Scientist: The target is a cupin domain-containing protein from a Deltaproteobacteria bacterium: MMARAWELLETLDLAPHPEGGFYRRTYLSPHTLPPECLPPGFEGSRHLASAIVYLLMGHQKSVLHRIKSDELWHFHEGSPLIVYSIDIHGNLEEQKLGSNPGLGESYQVLVPAGRWFGAMVQQRDGFSLAGCTVFPGFDFQDFELGNRESLMAMYPQHRTLIRRLTH

The starting antibody Fv is: VH: EVQLVESGAEVVKPGASVKMSCKASGYTFTDHWMHWIKQTPGQGLEWIGAIEPEYGMTSYTQKFKVKATLTSDKSSSTAYMQLSSLTSEDSAVYFCARGHIPNNYLLEYWGQGTSVTVSS VL: DIVMTQSPASLTVSLGQRATISCRASKSLDDEPPIQVHWYQQRPGQPPKLLIYLVSQLHSGVPARFNGSGSGTDFTLNIHPVEEEDAATYYCQHIAGLLATFGSGTKLEIK

Predicted starting complex, target first:
């Protein structure tokens, strides 16, 4: 219900996210790891983990993006959220984040590091509230928004989805 | 082509109200938040507020919560701002600006501005 | 309740030289990665236009002579080399929650 979504935006003090939707960071581990203790490809140190609360309205999208960390999504409230990811072989995975296992929904969804991923709210007149935990912790250096033309060239078999989840 | 066409200049008396419009074209009106910004001659930009046009949700800077009212009409793709209890301090140019997707607080497209002059 | 203070209020720069414009937040913004600090350019008689977003990312069509940087409380817009069309007023902006705040503005003149 949209009245509830508005209440959450204000109560949780959520801000616009560069990928779409609204967020607030709720956790940043005080511990850091130097680059030699991180997987290959990180530049500089990273916190062990970070987490946000994330809200997506039914007409909004989490556009395709990637990071160098695993991201674990946790369902909290509202409509099921469909998480799309494209693996290194170009295979599309669709996972439903939600509270009804009998309908193929999971309370938790993992997006492995390096996949292009995005999300849509299943009920277009609803919203989804989720938690997102990133390990190693989020750093903007690792964040990359998908370019429509580049992604369609790389994954022409997914042209329709890429058009829906980019600008 | 994205266009934001604002209503014409207003000359009004103190204590009156004015309602200005911002007609959008070239995109899906309900996908983008609409923002309003005040510019006083010789002074900076002041963000007034924004409206989410699908559901009518609004956010305002505290200074403008009583002064300004943001509405929109999905069927005509038009956003509105009403200013009440006008004083000379309300004399300014008022811009509408469309939020970007995916970040609805990046103001990529702007109208040409509506000049409001409050004079006795 | 974050205030964005720009300096200088105005500056005059010779063609081809460097212009440096500062924007200071009233408290550190390092707790909000990515930091939501943006820059707008307003030429005389025109509406503002988006120049730089997320501190350092150039908006489409913006020349590479524009450079944004900063962290904590201090954010900088650099223009080098300055060209005649750069004569304008520049505004920083910060987003906190559902609220936006513009800086006070810096007028750049070319001599």
């Amino acid at each position: 219900m949209m009245a509830r979504a508005w209440e959450l935006l204000e109560t949780l003090d959520l801000a616009p996210h560069p990928e779409g939707g609204f967020y607030r960071r709720t956790y940043l581990s005080p511990h850091t790891l130097p680059p030699e203790c991180l997987p290959p490809g990180f530049e500089g140190s990273r916190h062990l983990a970070s987490a946000i609360v994330y809200l997506l309205m039914g007409h909004q999208k989490s556009v395709l993006h990637r990071i160098k960390s695993d991201e674990l999504w946790h369902f909290h409230e509202g409509s099921p959220l469909i998480v799309y990811s494209i693996d290194i072989h170009g295979n599309l995975e669709e996972q439903k984040l939600g509270s009804n296992p009998g309908l193929g929904e999971s309370y938790q969804v993992l997006v492995p590091a390096g996949r292009w991923f995005g999300a849509m709210v299943q009920q277009r007149d609803g919203f989804s509230l989720a938690g997102c935990t990133v390990f190693p912790g989020f750093d903007f250096q690792d964040f990359e928004l998908g370019n429509r033309e580049s992604l369609m060239a790389m994954y022409p078999q997914h042209r329709t989805l890429i058009r829906r989840l980019t600008h | 082509e994205v266009q934001l066409v604002e209503s014409g200049a207003e000359v009004v008396k103190p204590g009156a109200s004015v309602k200005m419009s911002c007609k959008a074209s070239g995109y899906t009106f309900t996908d983008h938040w609409m923002h309003w910004i005040k510019q006083t001659p010789g002074q900076g930009l002041e963000w007034i507020g924004a409206i989410e046009p699908e559901y009518g949700m609004t956010s305002y800077t505290q200074k403008f919560k009583v002064k300004a009212t943001l509405t929109s009409d999905k069927s005509s793709s038009t956003a509105y701002m009403q200013l009440s209890s006008l004083t000379s301090e309300d004399s300014a140019v008022y811009f509408c600006a469309r939020g970007h997707i995916p970040n609805n607080y990046l103001l990529e497209y702007w109208g040409q501005g509506t000049s409001v002059t409050v004079s006795s | 309740d974050i205030v964005m203070t720009q300096s200088p209020a105005s500056l005059t720069v010779s063609l081809g030289q460097r212009a440096t414009i500062s924007c200071r937040a009233s408290k550190s913004l390092d707790d909000e990665p990515p930091i939501q600090v943006h820059w707008y350019q307003q030429r005389p008689g025109q509406p503002p236009k988006l120049l730089i977003y997320l501190v350092s990312q150039l908006h489409s069509g913006v020349p590479a002579r524009f450079n944004g940087s900063g962290s904590g409380t201090d954010f900088t817009l650099n223009i080098h080399p300055v060209e005649e069309e750069d004569a304008a007023t520049y505004y920083c902006q910060h987003i906190a929650g559902l609220l936006a705040t513009f800086g006070s503005g810096t007028k750049l003149e070319i001599k």

Where does it sit?

Colleague: On a patch that includes the target's P16 to E19 stretch, the aromatics W6, F22 and F140, and the polar R25 and H59. HC and LC mark the antibody's heavy and light chains, each numbered sequentially. All structures and binding effects here, however plausible, are predictions rather than measurements.

Scientist: What does Y to D at HC position 55 do? That CDR-H2 tyrosine rests against target M2 and H59.

Colleague: The predicted effect is negative. Aspartate contacts and hydrogen-bonds to target W6 instead, which probably cannot make up for the ring's lost packing.

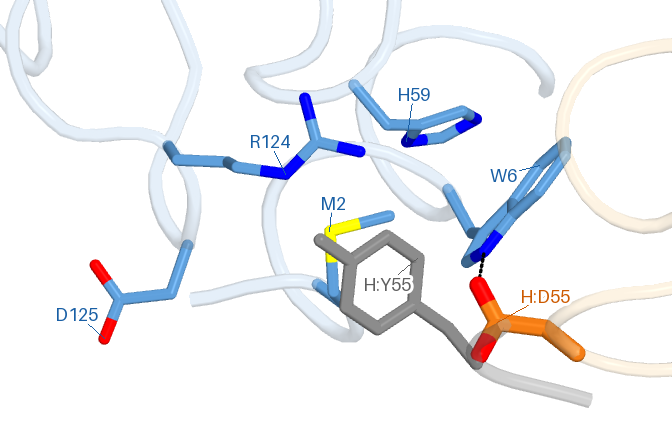
HC Y to D at position 55 near target M2, W6 and H59, with the old side chain gray, the new one orange and target residues blue. In every panel, a dashed line is a polar contact in that particular model; some don't hold up in repeat predictions, and the text doesn't count them.

Scientist: And N to D at HC position 103, in CDR-H3? The asparagine only grazes target P16, H17 and P18.

Colleague: That mutant comes out behind the starting design in the prediction. Aspartate lies against target G20, G21, F22 and Q60, hydrogen-bonding to the G21 backbone. HC I101 takes over target E19 and V63 from HC P102, and LC P34 loses target F140. The rearrangement may cost more than it gains.

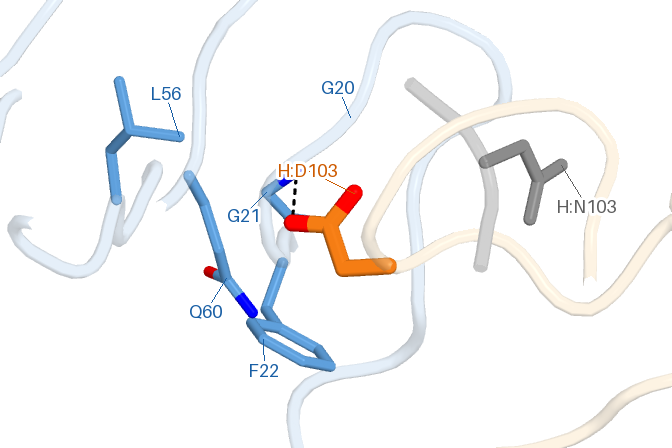
HC N to D at position 103 near target G20, G21, F22 and Q60, with the old binder laid onto the new pose.

Scientist: Take E to D at HC position 52 with D to H at LC position 31. The glutamate hydrogen-bonds to target H59, and the aspartate makes a salt bridge and a backbone hydrogen bond with target R25.

Colleague: The predicted effect is positive, making this the best design so far. Both hydrogen bonds survive, though the salt bridge goes. HC E54 now packs against target H59, and HC M57 against target M57. The shorter acid may let CDR-H2 settle closer, but neither replacement can be credited alone.

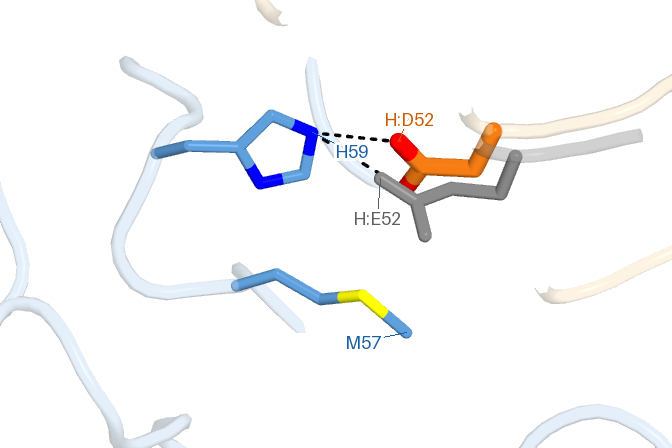
HC E to D at position 52, with target M57 and H59.

Scientist: On that design, what about N to L at HC position 103 plus L to F at LC position 98? The asparagine brushes target P16 and H17, while the leucine sits against target L9 and F22.

Colleague: It comes out far behind in the prediction, with no reliable placement on the target. Crowding by the ring or a poor fit for leucine could be responsible.

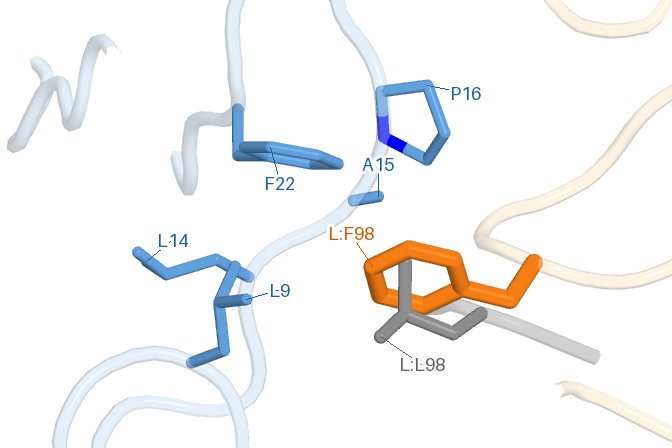
LC L to F at position 98, with target L9, P16 and F22.

Scientist: Suppose that same lightly touching asparagine changes alone, N to V at HC position 103.

Colleague: Against the best design so far, the predicted effect is negative. Valine packs on target P18, so the contacts don't explain the loss. Perhaps asparagine suits the loop's shape better.

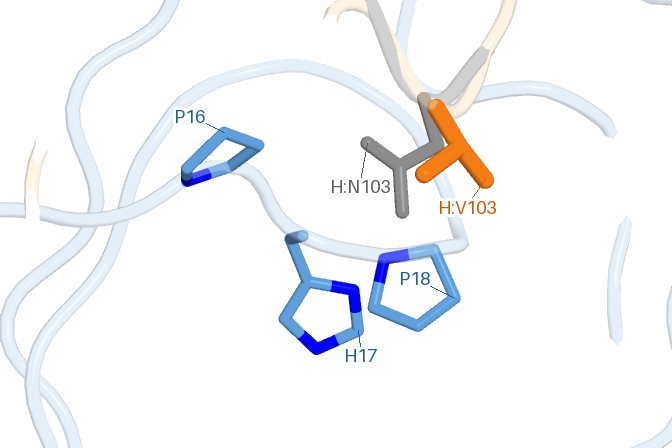
HC N to V at position 103, with target P16, H17 and P18.

Scientist: HC Y105 leans on target P16. How does Y to M at position 105 fare?

Colleague: The predicted effect is strongly negative, and no dependable pose emerges. Aromatic rings pack well against proline, and flexible methionine probably cannot supply that flat surface.

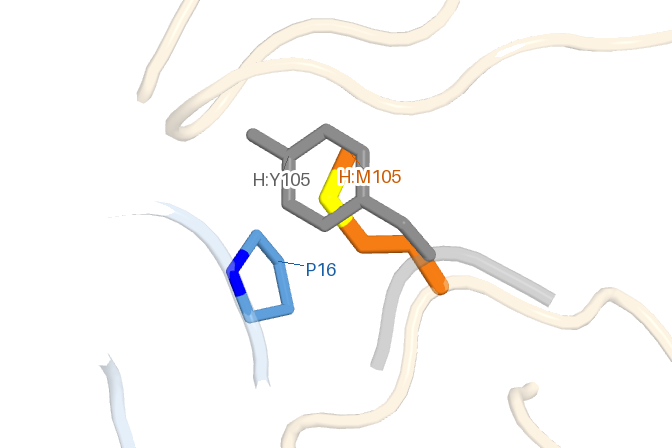
HC Y to M at position 105, with target P16.

Scientist: What about W to F at HC position 33, where the CDR-H1 tryptophan contacts target F22?

Colleague: This mutant comes out ahead in the prediction and becomes the best design so far. Phenylalanine keeps target F22 and adds W6 and M57. HC T58 and LC L98 also reach target W6, though HC M57 loses target L9 and M57. The smaller ring seems to fit this hydrophobic patch more comfortably.

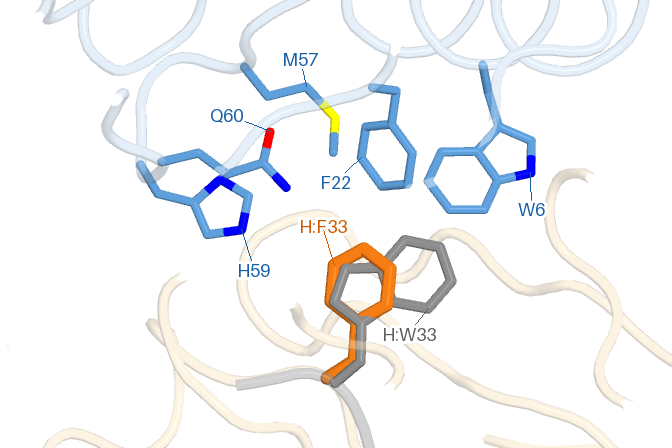
HC W to F at position 33, with target W6, F22 and M57.

Scientist: LC G97, in CDR-L3, just skims target D13 through P16. What happens with G to D at position 97?

Colleague: The prediction puts it far behind, without a trustworthy pose. A side chain may be hard to accommodate here, and an acidic one could also repel target D13.

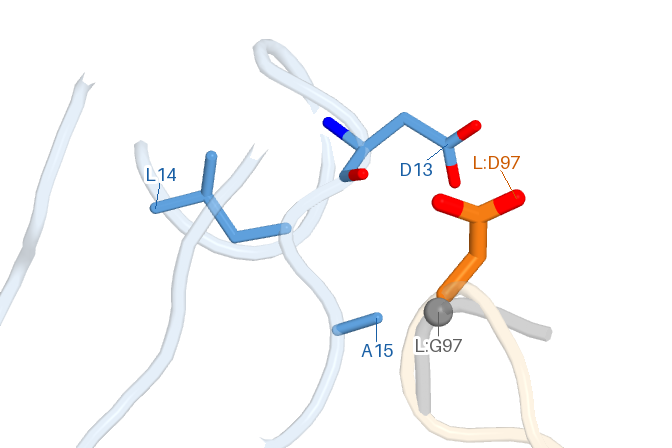
LC G to D at position 97 near target D13, L14 and A15, laid onto the earlier design's pose.

Scientist: Consider P to V at HC position 102 with Y to R at HC position 105. The proline packs against target P18, E19 and V63, the tyrosine against target P16.

Colleague: The predicted effect is heavily negative, and the complex cannot be placed with confidence. Losing the tyrosine ring might suffice, as with methionine. Proline may also brace the loop, but this pair cannot show that.

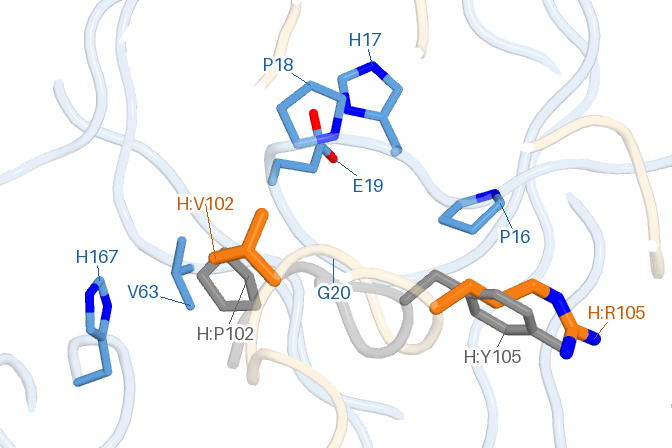
HC P to V at position 102 and Y to R at position 105 near target P16, P18, E19 and V63, laid onto the earlier design's pose.

Scientist: And I to L at HC position 101 with G to K at LC position 97? The isoleucine touches target H167, and the glycine skims that D13 to P16 stretch.

Colleague: It comes out behind in the prediction. Leucine keeps target H167 and lysine forms a salt bridge with target D13, but HC F33 loses target W6. Even a complementary charge may not repay the loss of glycine, although the leucine could share the blame.

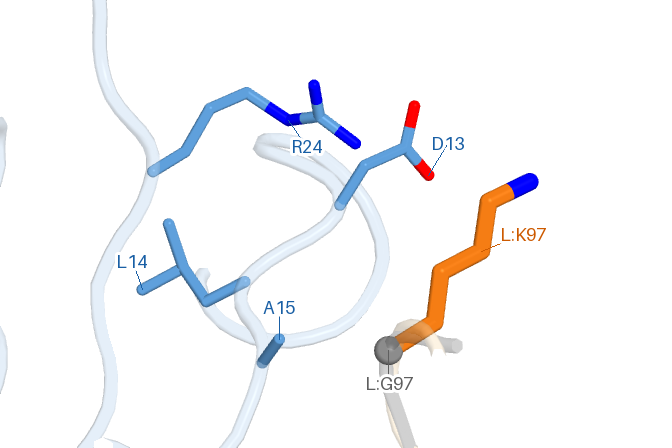
LC G to K at position 97, with target D13, L14 and A15.

Scientist: In CDR-L1, LC P34 lies on target P18 and F140. What does P to F at position 34 give?

Colleague: A positive predicted effect, so this is now the best design so far. Phenylalanine keeps those partners and adds target H17, F138 and F143. LC P33 trades its backbone hydrogen bond to target Y23 for packing. The larger ring probably fills an aromatic hollow that proline only partly occupies.

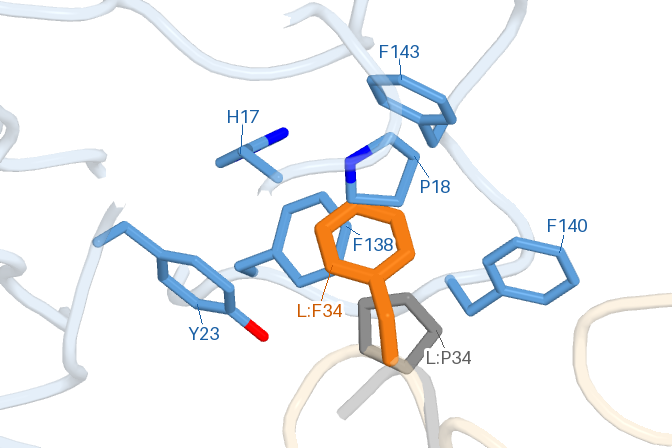
LC P to F at position 34, with target H17, P18, F138, F140 and F143.

Scientist: How about D to R at HC position 52 with L to Y at LC position 98? The aspartate hydrogen-bonds to target H59, and the leucine nestles against target L9 and F22.

Colleague: That mutant lands far behind in the prediction, and the antibody shifts. Arginine leaves target H59 for W6. Tyrosine contacts target L14, A15, P16 and F22, hydrogen-bonding to the L14 backbone, while HC F33 loses target F22 and HC E54 loses target H59. Either bulkier residue might dislodge the original fit.

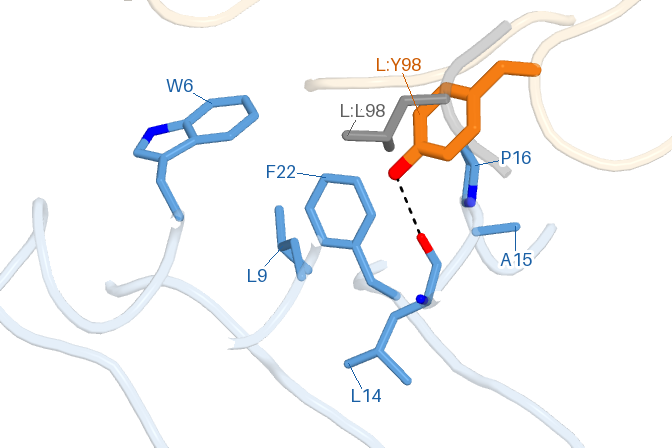
LC L to Y at position 98, with target L9, L14, P16 and F22.

Scientist: What if N to D at HC position 103 accompanies H to D at LC position 31? The asparagine grazes target P16 to P18, and the histidine has a backbone hydrogen bond to target R25.

Colleague: The predicted effect is roughly neutral, so neither is carried forward. HC D103 packs on target P18, and LC D31 keeps the backbone bond without regaining the salt bridge. Since HC D103 alone is unfavorable in the starting design, its effect may depend on its surroundings, or the replacements may offset each other.

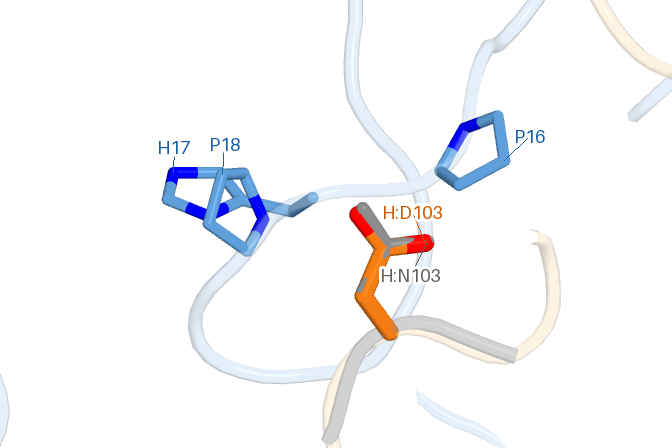
HC N to D at position 103, with target P16, H17 and P18.

Scientist: And I to V at LC position 95, where isoleucine touches target P16?

Colleague: It comes out about level in the prediction, and isoleucine stays. Valine still reaches target P16, suggesting the extra carbon contributes little.

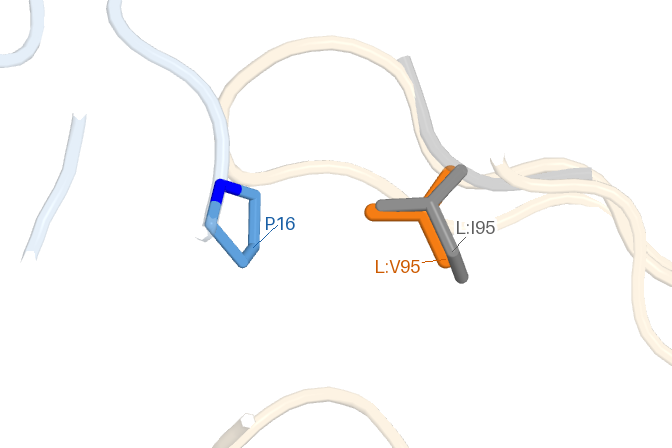
LC I to V at position 95, with target P16.

Scientist: Which design is best overall?

Colleague: The one combining W to F at HC position 33, E to D at HC position 52, D to H at LC position 31 and P to F at LC position 34. It comes out far ahead of the start in the prediction, with a confidently modelled interface: VH: EVQLVESGAEVVKPGASVKMSCKASGYTFTDHFMHWIKQTPGQGLEWIGAIDPEYGMTSYTQKFKVKATLTSDKSSSTAYMQLSSLTSEDSAVYFCARGHIPNNYLLEYWGQGTSVTVSS VL: DIVMTQSPASLTVSLGQRATISCRASKSLDHEPFIQVHWYQQRPGQPPKLLIYLVSQLHSGVPARFNGSGSGTDFTLNIHPVEEEDAATYYCQHIAGLLATFGSGTKLEIK

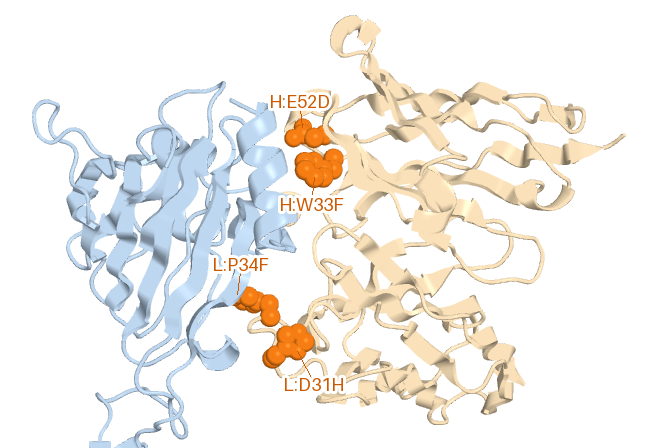
The whole final complex, with the target pale blue, the binder pale orange and side chains that differ from the start as orange spheres.

Scientist: So what does this target want from a binder?

Colleague: The predictions favor well-fitted rings: LC F34 among target F138, F140 and F143, HC F33 on target F22, HC Y105 on target P16, and HC Y55 against target M2, M57 and H59. They also favor keeping a short acid at HC position 52 for target H59, proline at HC position 102 and leucine at LC position 98, though those changed only in pairs. At LC position 31, histidine or aspartate supports the backbone bond to target R25, and either isoleucine or valine serves at LC position 95.

They disfavor removing the rings at HC positions 55 and 105, and caution against charged residues at LC position 97, aromatics at LC position 98 and hydrophobic replacements for HC N103. A new hydrogen bond or salt bridge does not ensure a predicted gain when existing packing is lost.